User: The target is a nucleotidyltransferase domain-containing protein from unclassified Caldilineaceae: MPFDTSVLDEAIERRSKRLEEERKRLFAQTISLLDKHSCHFGIRSAYIFGSLAQPRRFREHSDVDIAIETSRPELLTEAIGRFSSLLERDVDLVDLSVVPFADRIRREGVPWTPKSS

The starting design is a 67-residue minibinder: MISLEEFVRLGRRYLRLPERAYRRAWRYANRLMELSGEAPPEAYVRYVFYLVRHRGLRFVFRKLRRL

Predicted starting complex, target first:
Amino acid sequence: MPFDTSVLDEAIERRSKRLEEERKRLFAQTISLLDKHSCHFGIRSAYIFGSLAQPRRFREHSDVDIAIETSRPELLTEAIGRFSSLLERDVDLVDLSVVPFADRIRREGVPWTPKSS
Amino acid sequence: MISLEEFVRLGRRYLRLPERAYRRAWRYANRLMELSGEAPPEAYVRYVFYLVRHRGLRFVFRKLRRL
């Protein structure tokens, strides 16, 4: 006879729901940081991609994945450090011009652009 | 999707890695190819070496572990 797994199943479901809530909160934080800091870092547009952009795909160790079009690529390392510090987790900020899967990012990612340019 | 030998050969035009780093960087390039497959293998090699140059080996190894 298999053990009754209902208590374990409920624990797994609660964790999944908590992670999805965190995904949404972190996504909103990421948008806020892009809104606030994009001008300084020369970010003309961005796509949030990876697990942060995908409902119910976010894990405890997921990076924040952002692909950008930037006029100031020399500031990329500083931007990574600033966003990672403010979000308190690893940020994968990449230049769209060098990514071999840019078409997938444009299709599947969530676009961001500055609100008033 | 690309052998280690070919990865090393293609990567020499970009950057020389510590000997022990080649196997893990190569694994990351292949994992990206398995996940997306949109570009020739050479583009993934170039991208991985770009990441090593601009973000460092520890960043690439962290990405591999988390894939």

Where do they meet?

Advisor: Binder helix 3 lies against a hydrophobic stretch of the target, Val98 to Phe101, and reaches Ile80. Helix 2 and the following loop meet target Phe101, Asp103 and Arg104, while basic residues on helix 4 face target Asp63, Asp65, Asp90 and Asp92. All structures and outcomes here are computed predictions, with no binding measured.

User: Is Y47W in the binder good or bad for binding?

Advisor: Very bad, by prediction. Binder Tyr47, on helix 3, rests against target Val98, Val99, Pro100 and Phe101. With tryptophan, the candidate has no reliable placement, perhaps because the double ring is too bulky there.

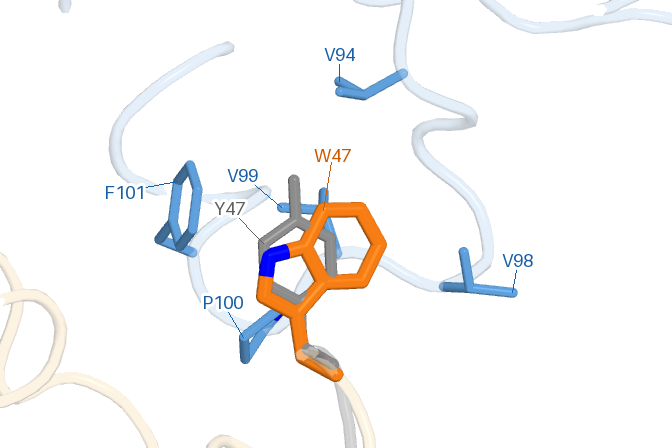
Y47W beside target Val98 to Phe101, with the old side chain gray, the new one orange and target residues blue. In every panel, a dashed line is a polar contact in that particular model; the text follows the consensus of the predictions, so the two can differ.

User: What would you expect R46F with Y47I to do to binding?

Advisor: Probably weaken it greatly. Binder Arg46, also on helix 3, has no lasting target contact, and the candidate cannot be placed with confidence. Losing the ring at 47 is a plausible cause, though the two effects are not separated.

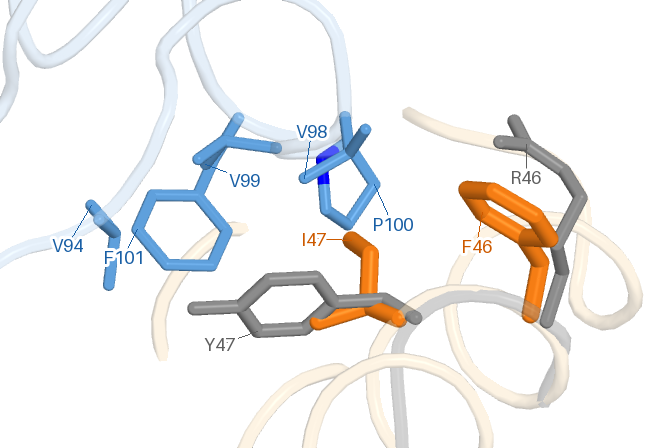
R46F and Y47I, overlaid on the earlier pose, near target Val98 to Phe101.

User: Does Y47I with Y50F damage the interface?

Advisor: Yes, predicted binding suffers badly. Both helix 3 tyrosines touch target Val98, and without them no convincing complex emerges. Branched isoleucine may cover this surface poorly, but removing the hydroxyl at 50 could also matter.

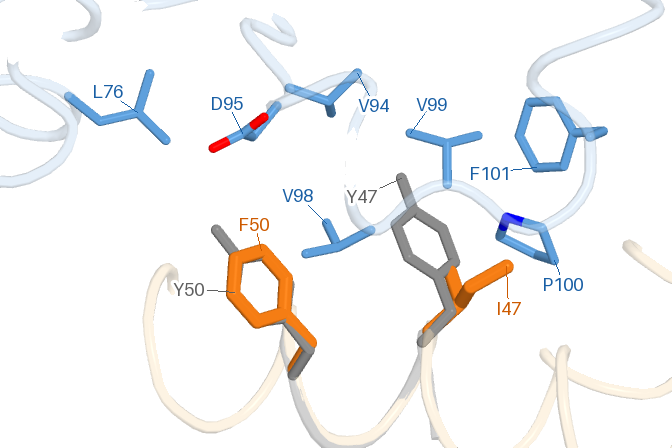
Y47I and Y50F, overlaid on the earlier pose, near target Leu76 and Val98 to Phe101.

User: Would L15R with H54F hurt how the binder sticks?

Advisor: No, it is predicted to help. Binder loop position 15 makes no steady contact either way. On helix 3, His54 only grazes target Thr77, whereas Phe54 settles against Leu76, Thr77 and Ile80. A nonpolar ring covering this largely hydrophobic patch is the likelier explanation, although neither mutation is tested alone. Both carry forward.

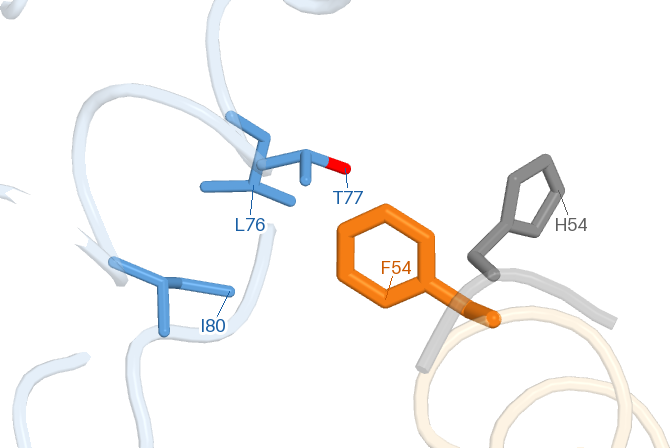
H54F beside target Leu76, Thr77 and Ile80.

User: On that background, is Y47F good or bad?

Advisor: Good for predicted binding, and it joins the best design so far. Binder Phe47 keeps the contacts with target Val98 to Phe101, although binder Glu38 loses a salt bridge to target Arg107. The contacts do not explain the gain; possibly this nonpolar surface prefers a ring with no hydroxyl to bury.

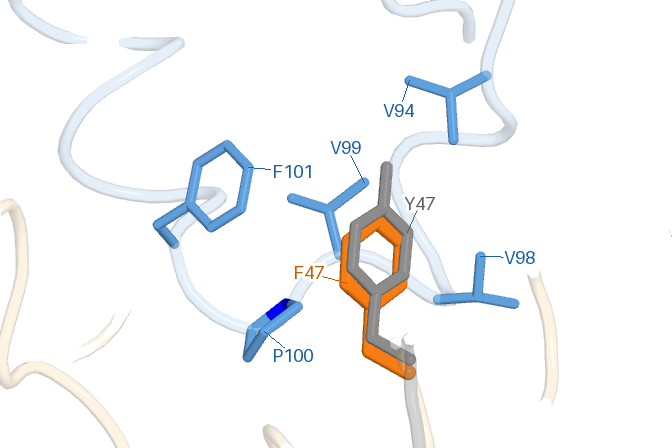
Y47F beside target Val94 and Val98 to Phe101.

User: What should E38Y with A43Y do to binding strength?

Advisor: The prediction is a steep drop. Binder Glu38, in the loop, lies against target Phe101, Asp103 and Arg104 and hydrogen-bonds to the backbone of the latter two. Binder Ala43, on helix 3, just brushes target Pro100. With two tyrosines the placement becomes uncertain, which could reflect lost hydrogen bonds, crowding or both.

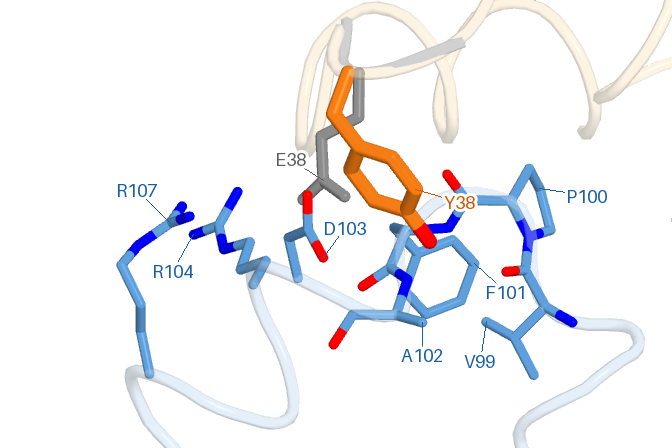
E38Y, overlaid on the earlier pose, near target Phe101, Asp103 and Arg104.

User: Does R66E damage the interface?

Advisor: Yes, binding is expected to suffer. Binder Arg66, on helix 4, touches target His61, hydrogen-bonds to its backbone and forms salt bridges with Asp63 and Asp90. Glutamate instead puts a negative charge near target Asp63, suggesting repulsion. Binder Phe59 and Arg62 also lose their packing against target Asp92 and Asp90, respectively.

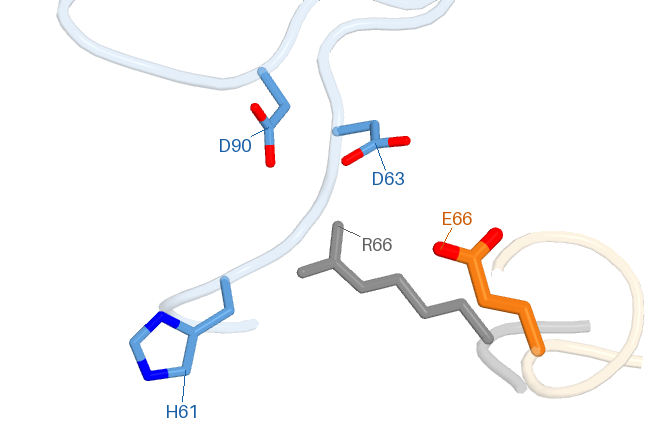
R66E beside target His61, Asp63 and Asp90.

User: Would K63E hurt binding?

Advisor: Yes, it is predicted to hurt severely. Binder Lys63, on helix 4, pairs with target Asp63, Asp65 and Asp92. Reversing its charge leaves no dependable bound arrangement, probably because the acidic cluster repels glutamate.

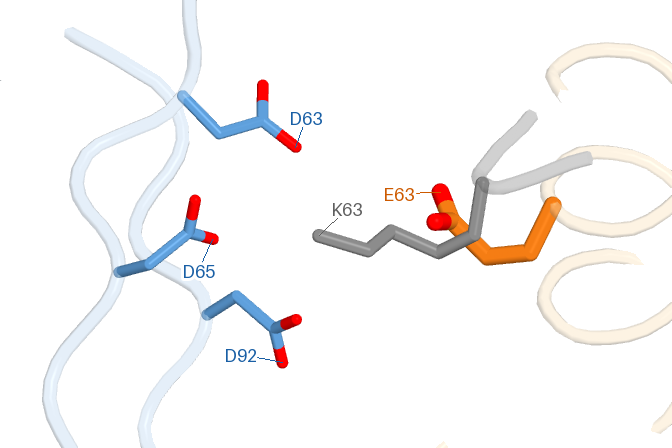
K63E beside target Asp63, Asp65 and Asp92.

User: Good or bad for binding: A43L with F47Y?

Advisor: Bad, with a large predicted loss. Binder position 43 still only skims target Pro100, and 47 keeps its partners. Binder Glu38 regains its bridge to target Arg107 but loses its Phe101 contact and its hydrogen bond to the Asp103 backbone. Restoring tyrosine undoes an earlier gain, and leucine may add to the cost.

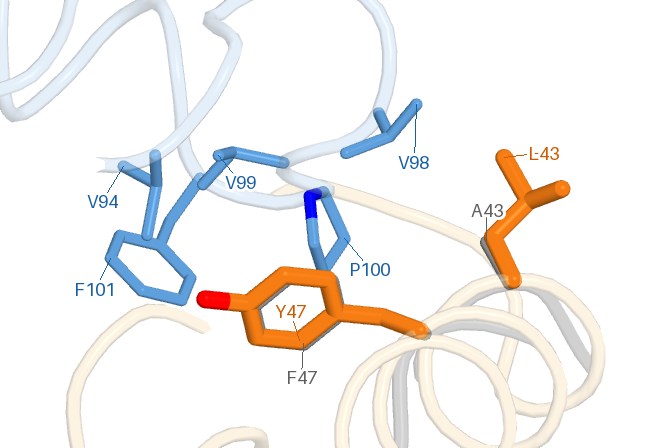
A43L and F47Y near target Val98 to Phe101.

User: What, if anything, would S36D do to binding?

Advisor: Weaken it, according to the prediction. Binder Ser36, in the loop, lightly touches target Phe101 and Arg104; aspartate packs against the first and forms a salt bridge with the second. Binder Glu38 and Arg55 gain bridges to target Arg107 and Asp92, respectively. However, Glu38 loses its packing with target Phe101 and Asp103 and its bond to the Asp103 backbone, which may outweigh the new charge pairs.

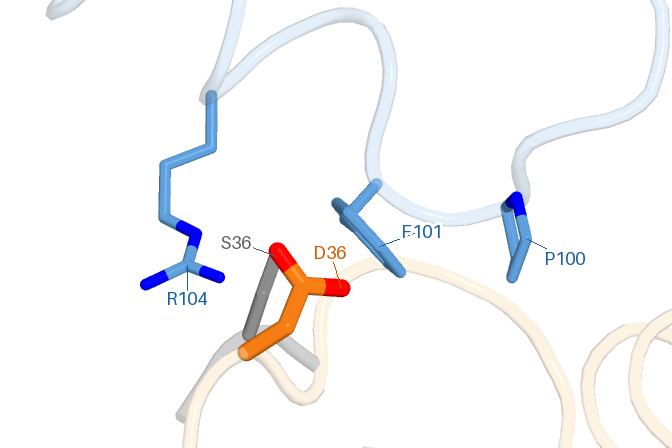
S36D beside target Pro100, Phe101 and Arg104.

User: Is L32W with F59Y damaging to the interface?

Advisor: Yes, modelled binding falls sharply. Binder Leu32, on helix 2, contacts target Phe101, and binder Phe59, on helix 4, contacts target Asp92. The candidate has no trustworthy placement. Both replacements are larger, so either might disturb the fit.

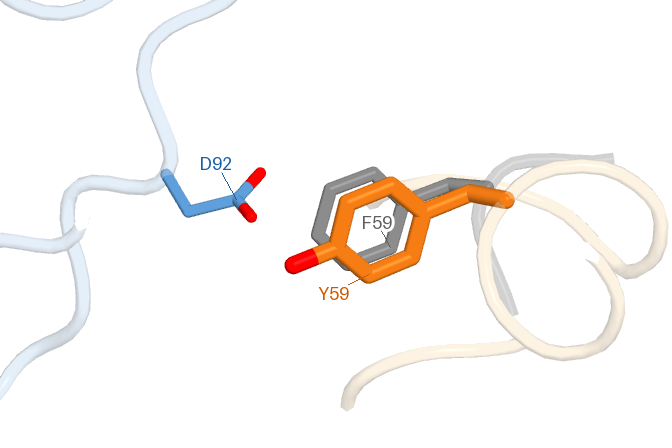
F59Y beside target Asp92.

User: Would F47M with F59M hurt how it sticks?

Advisor: Yes, it is expected to hurt a great deal. The binder gives up the rings that meet target Val98 to Phe101 and Asp92, and its position becomes unclear. Flexible methionine may substitute poorly for a flat, rigid ring at either site.

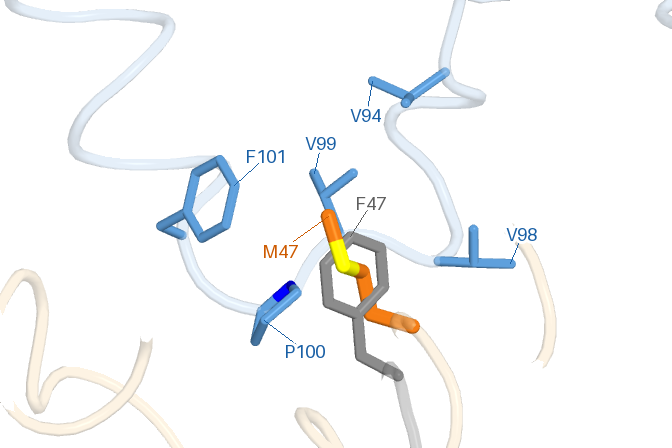
F47M beside target Val94 and Val98 to Phe101.

User: Is L35Y with R55A good or bad?

Advisor: Very bad for computed binding. Binder Leu35, on helix 2, hydrogen-bonds through its backbone to target Arg104, while binder Arg55, on helix 3, leans on target Ile80. No reliable complex is found for this candidate. Added bulk at 35 or lost packing at 55 could be responsible.

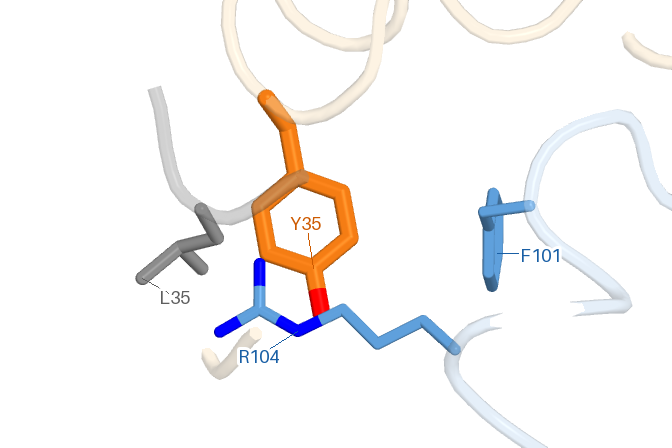
L35Y beside target Phe101 and Arg104.

User: How would you expect L35I with L51R to affect binding?

Advisor: It is predicted to strengthen it. Binder Ile35 keeps the backbone hydrogen bond to target Arg104 and now packs against that residue too. On helix 3, Leu51 has no steady contact, but Arg51 forms a salt bridge to target Asp92, as binder Arg55 now does. Binder Arg66 loses its bridge to target Asp90. Closer packing and better charge pairing may both contribute, and both mutations enter the best design so far.

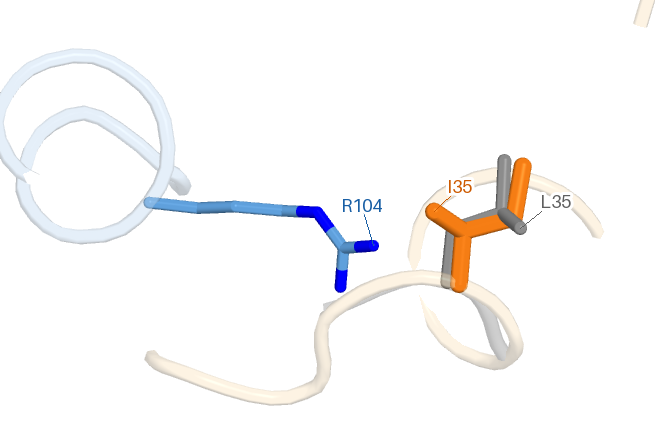
L35I beside target Arg104.

User: Does E38K damage the interface?

Advisor: Yes, predicted binding suffers. Binder Glu38 sits near the like-charged target Asp103, yet it supplies packing and hydrogen bonds to the Asp103 and Arg104 backbone. Lysine loses these and lands near the positive target Arg107. Those contacts seem worth more than relief from the nearby negative charge.

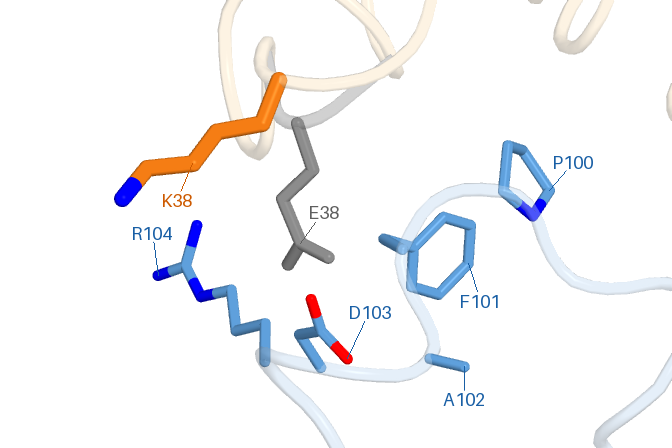
E38K beside target Pro100 to Arg104.

User: Would E38L with R62K hurt binding?

Advisor: Yes, it is predicted to hurt. Binder Leu38 only brushes target Pro100, Phe101, Asp103 and Arg104, and its side chain cannot hydrogen-bond. On helix 4, Lys62 retains the bridges Arg62 makes to target Asp63 and Asp90, but not its packing against Asp90. Either loss could count.

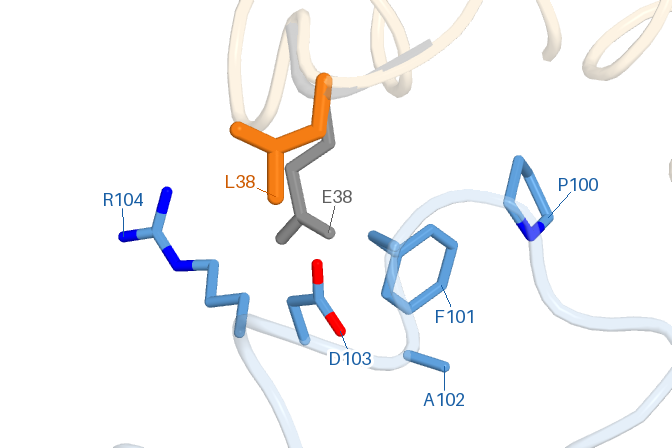
E38L beside target Pro100 to Arg104.

User: Good or bad: F47W with K63R?

Advisor: Bad, by a wide predicted margin. Binder Trp47 keeps the existing partners and adds target Val94, while binder Arg63 keeps the salt bridges and adds packing against target Asp92. Binder Glu38 gains a hydrogen bond to the target Ala102 backbone, and binder Arg66 stops packing against target His61. These contacts do not explain so large a drop, though tryptophan at 47 also fares badly alone.

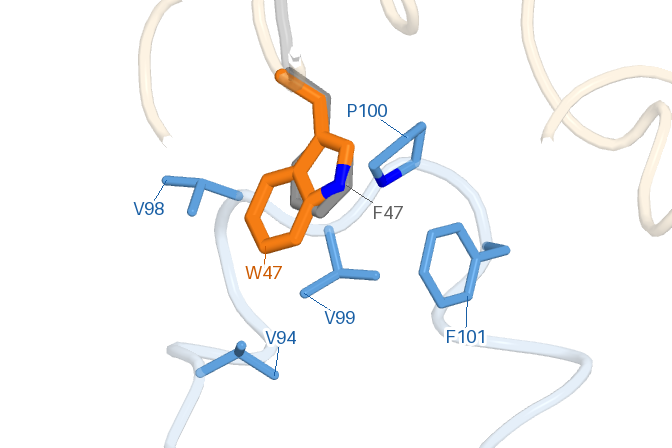
F47W beside target Val94 and Val98 to Phe101.

User: Which design comes out best overall?

Advisor: The one carrying L15R, L35I, Y47F, L51R and H54F, which is predicted to bind far better than the start and has a confidently modelled interface: MISLEEFVRLGRRYRRLPERAYRRAWRYANRLMEISGEAPPEAYVRFVFYRVRFRGLRFVFRKLRRL

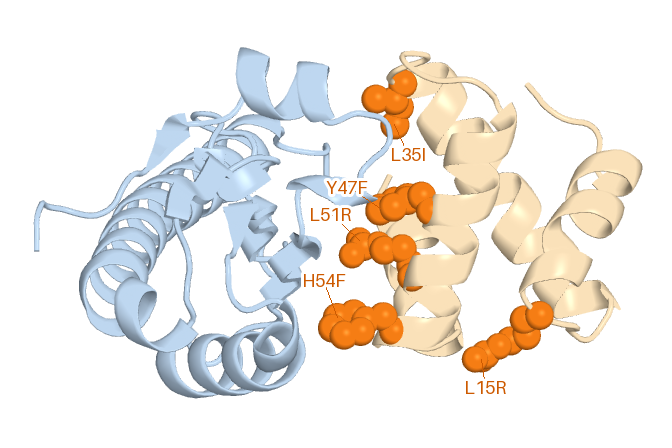
The whole final complex, with the target pale blue, the binder pale orange and side chains that differ from the start as orange spheres.

User: What does this target want from a binder?

Advisor: The predictions favor nonpolar rings on helix 3: Phe47 against target Val98 to Phe101, and probably Phe54 against target Leu76, Thr77 and Ile80. Binder Leu32, Ala39, Tyr44 and Tyr50 complete the packing around the first patch.

They also favor positive side chains facing the target's aspartates, especially binder Lys63 and Arg66, accompanied by Arg51, Arg55 and Arg62. Near target Arg104, they favor binder Glu38 for its hydrogen bonds to the target backbone, with Ile35 packing alongside, although Ile35 and Arg51 are supported only as a pair.

In the binder, they argue against tryptophan at 47, acidic residues at 36, 63 or 66, and lysine at 38. Paired mutations also cast doubt on isoleucine or methionine at 47, other replacements at 38, and larger rings at 32, 35 or 59. Extra contacts alone do not ensure better predicted binding, particularly when existing packing and hydrogen bonds are lost in exchange.